Mutations in a minibinder against the UPF0102 protein A2Z11_01540

This site asks a binder to cover a partly nonpolar stretch of helix while satisfying the charged side chains and exposed backbone groups around it. Burying nonpolar surface generally favors association, but any polar group that loses its water needs a new partner. The target is the UPF0102 protein A2Z11_01540 from the Microgenomates group, and the binder is a 64-residue miniprotein. Nothing here is measured in a laboratory: the structures are computed, and each outcome is a prediction model's judgment of the interface.

Target sequence: MVDKQKTGKKGEDLAVLLLRKEGYKILDRNFHSRFGEIDIVAIDGDTLVFVEVKTRWSKEYGRPEESISPRKIRSITKVGQYYVAIREGLPQSERIDLVAIEIDENGKVARKELIKNISGW

Starting binder sequence: RPIDRDNMTEAEMKALYEQVRKKFLESRGDARARAAARALAEVFRPNPKGREFEQGLLDLLASQ

Modelled complex:
């Protein structure tokens, strides 16, 4: 049985690898605030990117959502505004991306997908 | 360094307040600086040690 916490961490590690392959620079992971969390904060060219990682088990358990709920978008946006308040040297443009990871019942990666700019900032 | 909501000291609040105020004045209160100031004020609000800094941010936002 795949541990849900280990699956989540494995999904985040895979997301970081995918983002780096796509040319992103990783700034932070698991950024916490009273407004919520951002899984990954990164830079893609001249854009500050807040990345949500969704991990699901294989077809037997359904596929990862390819969107982020409006409530989660509002939460990520607020956390991102706080991130901008406490960090320096950030690009002026901002967006939210989604990484969807599908893991099979043996714990192996079945799919990885990067969906850019799901927030419409 | 990451700042947890439970670990922020008065000195850290002061430093963040001064950083945000500087950015706000330099940008002449652009949308990003205003959003950052509002977010930081909300972080300070429940902390009694942050009351002066919260008020400073609110005053800054009102100064436009």
């Amino acid at each position: 049985m795949v541990d849900k916490q280990k699956t989540g961490k494995k999904g985040e590690d895979l997301a970081v690898l995918l983002l780096r392959k796509e040319g992103y620079k990783i700034l932070d992971r698991n950024f916490h605030s009273r407004f919520g969390e951002i899984d990954i904060v990164a830079i893609d060219g001249d854009t500050l990117v807040f990345v949500e990682v969704k991990t699901r088990w294989s077809k037997e358990y359904g596929r990862p959502e390819e969107s982020i709920s409006p409530r989660k978008i509002r939460s990520i946006t607020k956390v991102g505004q706080y991130y901008v308040a406490i960090r320096e040297g950030l690009p002026q443009s901002e967006r939210i991306d989604l990484v969807a990871i599908e893991i099979d019942e043996n714990g192996k990666v079945a799919r990885k997908e990067l969906i850019k700019n799901i927030s419409g900032w | 360094r990451p700042i947890d909501r439970d670990n922020m000291t008065e000195a850290e609040m002061k430093a963040l307040y001064e950083q945000v105020r500087k950015k706000f004045l330099e940008s002449r209160g652009d949308a990003r600086a205003r959003a950052a100031a509002r977010a930081l004020a909300e972080v300070f609000r429940p902390n009694p040690k942050g009351r002066e800094f919260e008020q400073g941010l609110l005053d800054l936002l009102a100064s436009q």

In the starting model, the binder's first helix brings Leu16, Gln19, Val20 and Lys23 against the target segment from Val84 to Glu88. Its second helix runs across target Gln81, Tyr82 and Ala85, reaching target Glu94 at one end and target Arg34 and Phe35 at the other. Each step makes a mutation in the incumbent, the best binder so far, and is compared with it.

If Val43Trp is introduced into the binder, binding is predicted to weaken. Val43, on the second helix, rests against target Arg34, Phe35 and Tyr82, and its backbone hydrogen-bonds to that arginine. The tryptophan variant cannot be placed reliably, so its contacts are unknown. An indole may be too large for a space that accommodates valine.

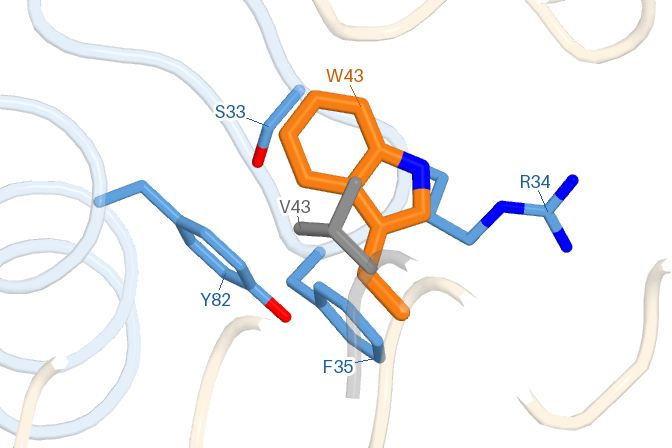
Val43Trp is shown near target Arg34, Phe35 and Tyr82, with the old side chain gray, the new one orange and the target's residues blue. Only one of the repeated predictions is pictured each time, with dashes for its possible hydrogen bonds; only those that persist from model to model count as bonds in the text.

The next step evaluates Ala39Tyr, which hurts predicted binding. Binder Ala39 lies a turn earlier on the same helix, touching target Gln81 and Tyr82. With tyrosine, the model finds no dependable arrangement of the complex, plausibly because the helices approach too closely to admit a ring.

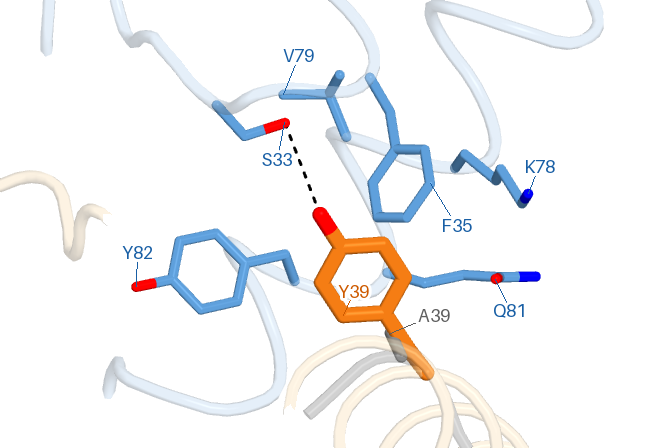
Ala39Tyr is shown with target Phe35, Lys78, Gln81 and Tyr82.

Following Ala39Glu, the modelled complex shows impaired binding. The alanine's fit against target Gln81 and Tyr82 gives way to an uncertain placement of the binder. Glutamate is slimmer and more flexible than tyrosine, but it still adds length, and its charge would be costly to bury.

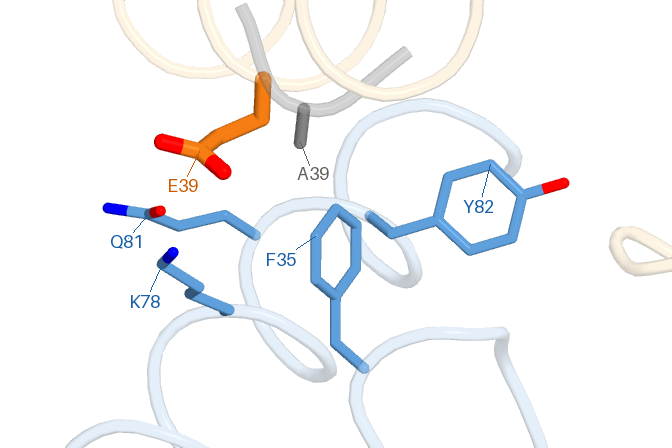
Ala39Glu appears beside target Phe35, Lys78, Gln81 and Tyr82.

With Val20Lys in the binder, binding is expected to weaken. Val20 gives the first helix a nonpolar contact with target Ala85, whereas the lysine variant has no trustworthy bound structure. A likely difficulty is that the target's methyl group offers nothing to compensate a charged amine for lost water.

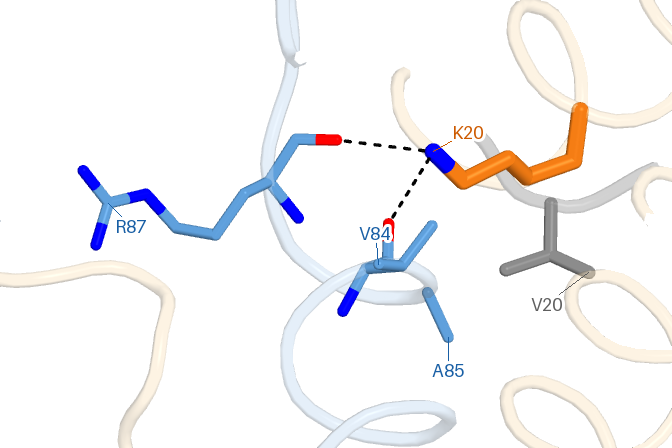
Val20Lys is shown with target Val84, Ala85 and Arg87.

Evaluating Arg5Trp gives poorer predicted binding. Arg5 sits in a binder loop and only grazes target Ser33 and Arg34, and with tryptophan there the binder's position is unresolved. Such marginal contacts do not explain the loss.

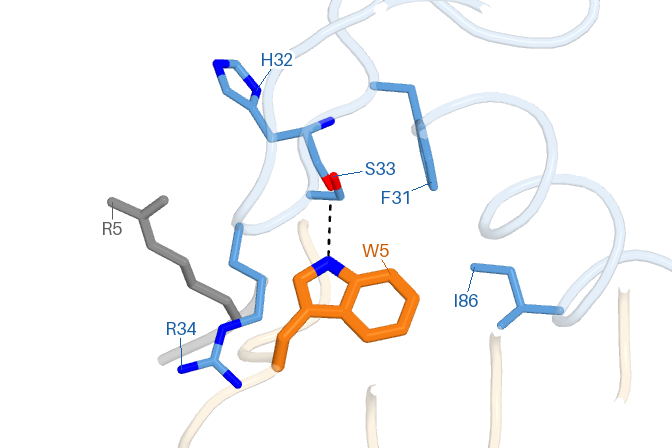
Arg5Trp is shown near target Phe31, His32, Ser33 and Arg34.

After Ala39Asp, computed binding is impaired. No reliable interface emerges to replace the one in which alanine meets target Gln81 and Tyr82. Aspartate is shorter than glutamate, but it holds its charge near the backbone, where water may have little access, and it is also a poor helix former.

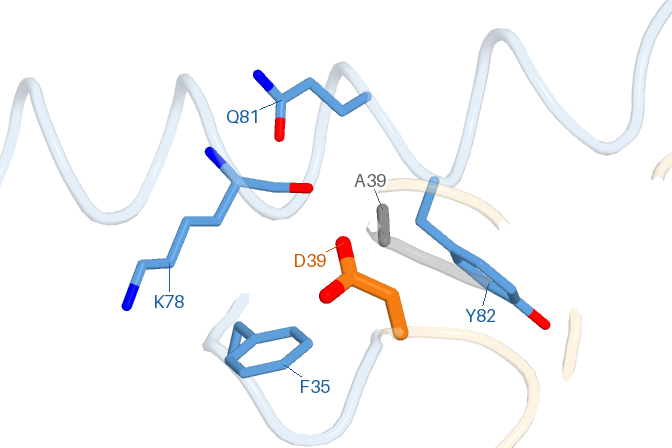
Ala39Asp appears with target Phe35, Lys78, Gln81 and Tyr82.

If the binder takes Ala36Gln, binding is predicted to weaken. Ala36, on the second helix, lies against target Ala85, and the glutamine variant cannot be positioned with confidence. Facing alanines let helices come very close, so a longer, polar side chain may hold them apart.

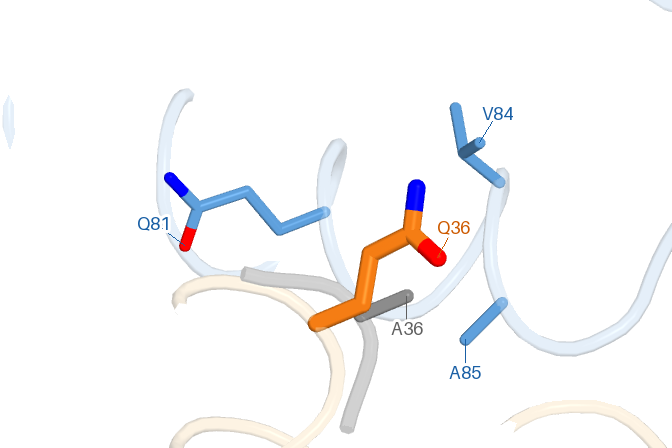
Ala36Gln is shown with target Gln81, Val84 and Ala85.

Binding is next evaluated for Arg32Trp, which hurts it in the prediction. Binder Arg32, on the second helix, leans on target Val84 and Gln92, hydrogen-bonds to target Gln92 and the backbone of Pro91, and forms a salt bridge with target Glu94. The variant's contacts are uncertain. Tryptophan offers ample surface but no positive charge and less capacity to donate hydrogen bonds, which probably matters here.

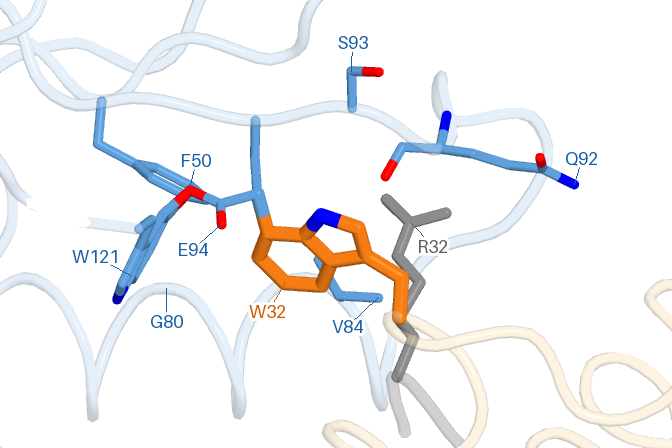
Arg32Trp is shown among target Val84, Gln92, Ser93 and Glu94.

Following Arg32Leu, the complex shows weaker predicted binding. The model cannot settle on a bound arrangement. Leucine could in principle mimic the arginine's aliphatic stem against target Val84, but it has no means of keeping the polar links to target Pro91, Gln92 and Glu94.

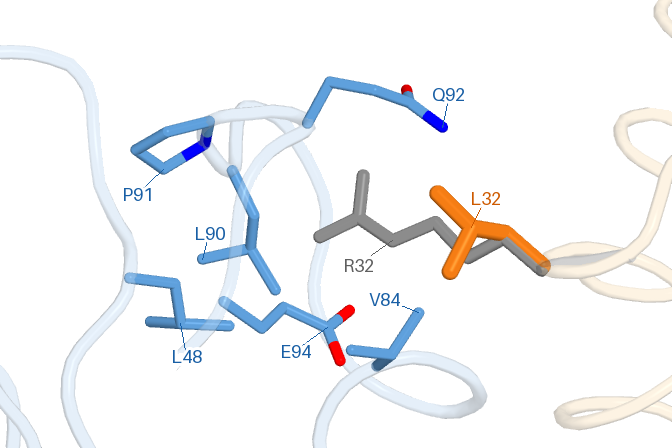
Arg32Leu is laid onto the earlier design's pose, near target Val84, Pro91, Gln92 and Glu94.

Introducing Ala36Lys is expected to weaken binding. Where alanine fits against target Ala85, lysine leaves the binder without a well-defined position. Since neutral glutamine also does poorly here, added size is a more economical explanation than charge alone.

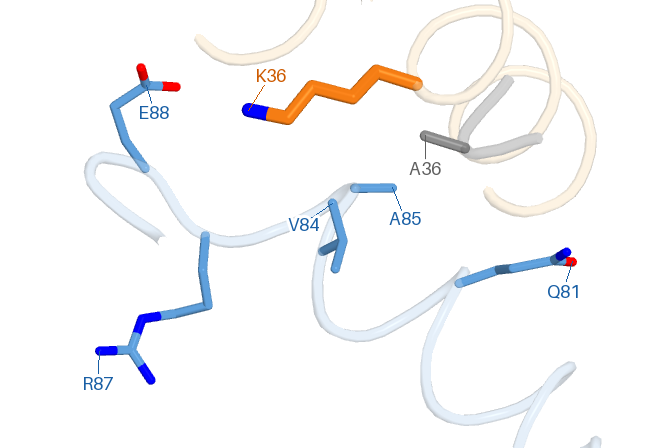
Ala36Lys appears with target Gln81, Val84, Ala85 and Glu88.

The next step evaluates Arg32Ser, which lowers computed binding. This variant also lacks a dependable placement, and serine is probably too short to reach the arginine's partners, target Pro91, Gln92 and Glu94. Aromatic, aliphatic and small polar replacements all lose, suggesting that the position needs reach and charge together. The starting design remains the incumbent.

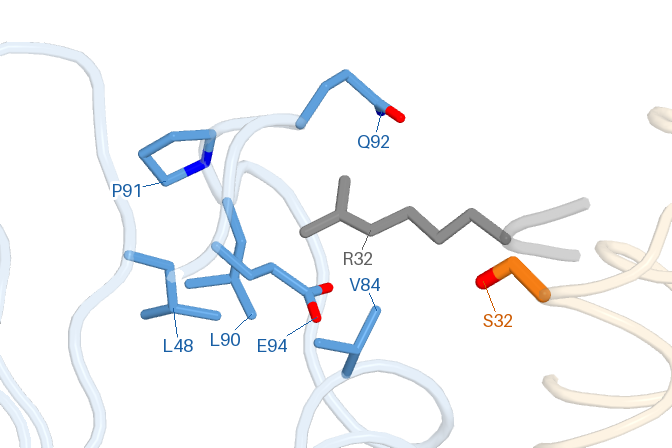
Arg32Ser is shown with target Val84, Pro91, Gln92 and Glu94.

Following Pro46Ala, the modelled complex shows greatly improved binding. Binder Pro46 rests on target Arg34, while the alanine only brushes it, so direct contact does not account for the gain. The likelier cause lies within the binder: position 46 belongs to the second helix, and proline lacks the amide hydrogen needed for helical hydrogen bonding. Alanine supplies it and may steady the helix that carries much of the interface. This variant becomes the incumbent.

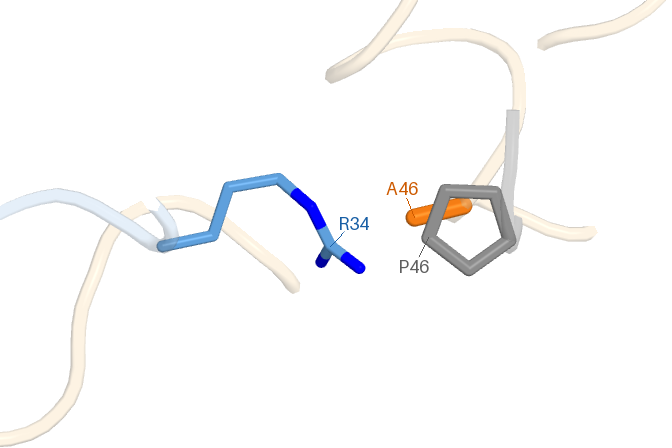
Pro46Ala is shown beside target Arg34.

If Ala39Tyr is introduced into this new incumbent, binding is predicted to weaken sharply. The alanine's contact with target Gln81 and Tyr82 again gives way to an unresolved complex. A loss with either proline or alanine at binder position 46 supports a local shortage of room at position 39.

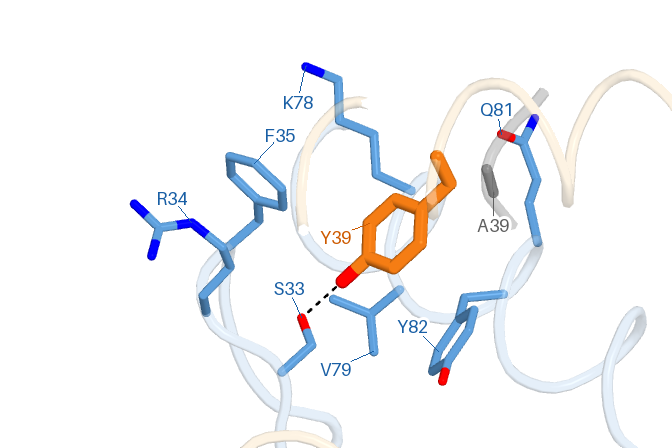
Ala39Tyr appears among target Arg34, Phe35, Lys78, Gln81 and Tyr82.

Evaluating Ile3Ser gives better predicted binding. Ile3, in a loop near the binder's amino terminus, has no persistent contact with the target, whereas serine settles against target Phe31 and His32. No hydrogen bond is evident, so the smaller side chain may simply let the loop approach. The incumbent is now Ile3Ser+Pro46Ala.

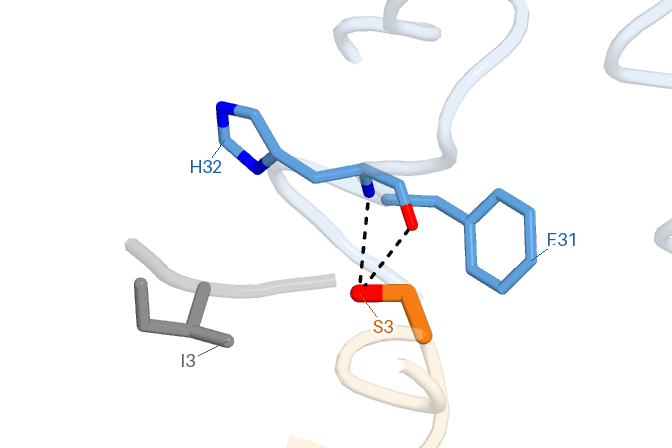
Ile3Ser is shown with target Phe31 and His32, the old binder laid onto the new pose.

After Val20Met, the complex shows improved computed binding. Methionine touches target Ala85 as valine does, and the differences appear nearby. Binder Gln19 trades its hydrogen bond to the backbone of target Ala85 for one to target Glu88, binder Lys23 gains a hydrogen bond to that Ala85 backbone, and binder Ala36 now also meets target Val84. A longer, flexible side chain may let the helices seat a little differently, without the charge that lysine brings to this position. Val20Met is carried forward.

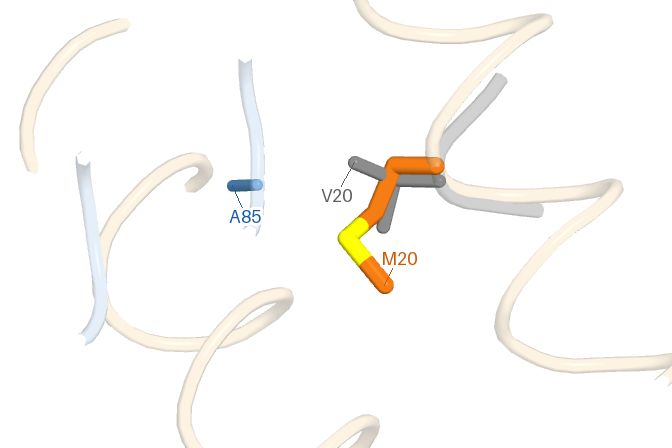
Val20Met is shown beside target Ala85.

With Gln19Glu in the binder, binding is expected to weaken. Gln19, on the first helix, lies against target Glu88 and hydrogen-bonds to it. Glutamate has nearly the same shape, but it loses the amide donor and places a negative charge close to the target's carboxylate. Repulsion in place of a hydrogen bond is the likely cause, and the incumbent keeps glutamine.

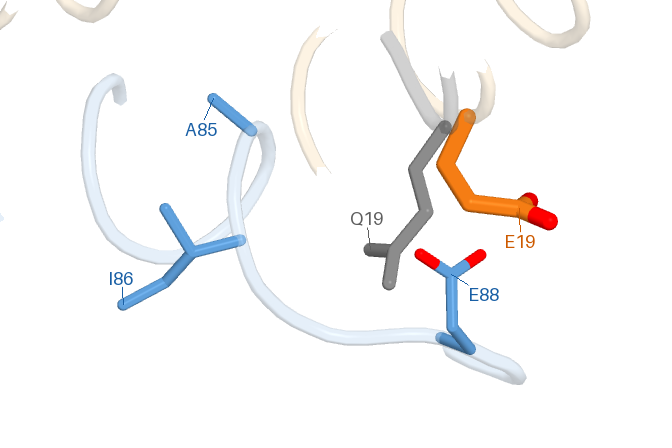
Gln19Glu appears with target Ala85, Ile86 and Glu88.

The next step evaluates Ala36Ile, which badly hurts predicted binding. Isoleucine keeps the alanine's contacts with target Val84 and Ala85, but the binder's first helix suffers. Its Gln19 loses the hydrogen bond to target Glu88, its Met20 leaves target Ala85, and its Lys23 loses the hydrogen bond to the backbone of target Val84. The branched side chain seems to act as a wedge, consistent with the size limit suggested by glutamine and lysine. The mutation is not kept.

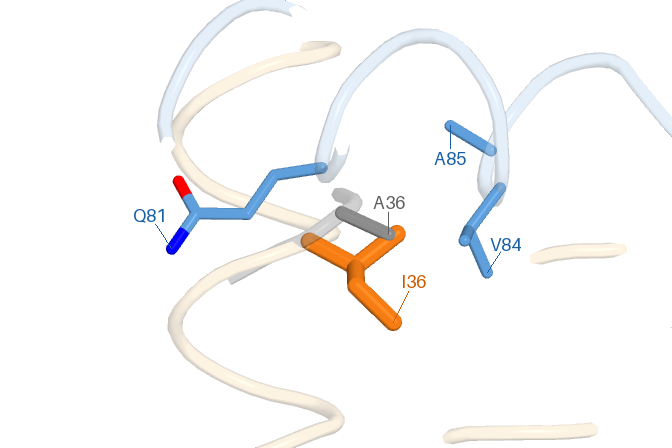
Ala36Ile is shown with target Gln81, Val84 and Ala85.

The best design overall is Ile3Ser+Val20Met+Pro46Ala. It is predicted to bind far better than the start, and its interface is modelled with confidence.

Final binder sequence: RPSDRDNMTEAEMKALYEQMRKKFLESRGDARARAAARALAEVFRANPKGREFEQGLLDLLASQ

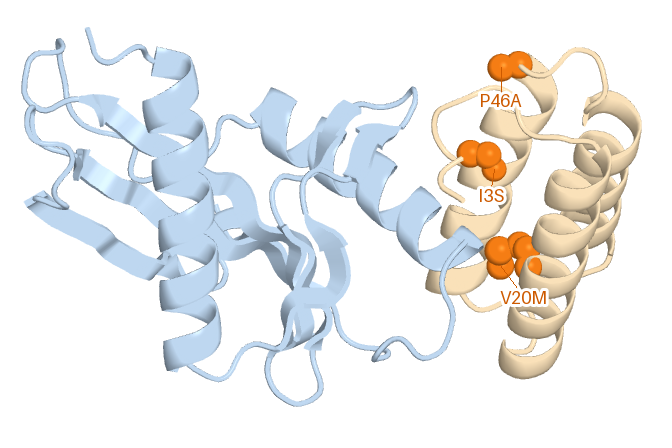
The whole final complex is shown with the target pale blue, the binder pale orange and the side chains changed by Ile3Ser+Val20Met+Pro46Ala as orange spheres.

The predictions favor a binder that presents a helix with very small side chains to target Gln81, Tyr82, Val84 and Ala85. Alanine is preferred at binder positions 36 and 39 over every larger or charged replacement tried. At one end of that helix they favor Arg32, which reaches target Pro91, Gln92 and Glu94. At the other they favor compact valine over tryptophan at position 43, and alanine over proline at position 46, where it lies against target Arg34 in the final model. Binder Leu16, Ala35 and Leu40 add packing, binder Lys23 hydrogen-bonds to the target backbone, and binder Glu42 pairs with target Lys78, although no step tests these positions.

On the binder's first helix, the predictions favor a flexible nonpolar methionine at position 20 and a neutral hydrogen-bond donor, glutamine, at position 19 opposite target Glu88. In its amino-terminal loop, they prefer serine to isoleucine at position 3 and arginine to tryptophan at position 5. They argue against added bulk at binder positions 36, 39 and 43, lysine at 20, a negative charge at 19, proline at 46 and the loss of Arg32.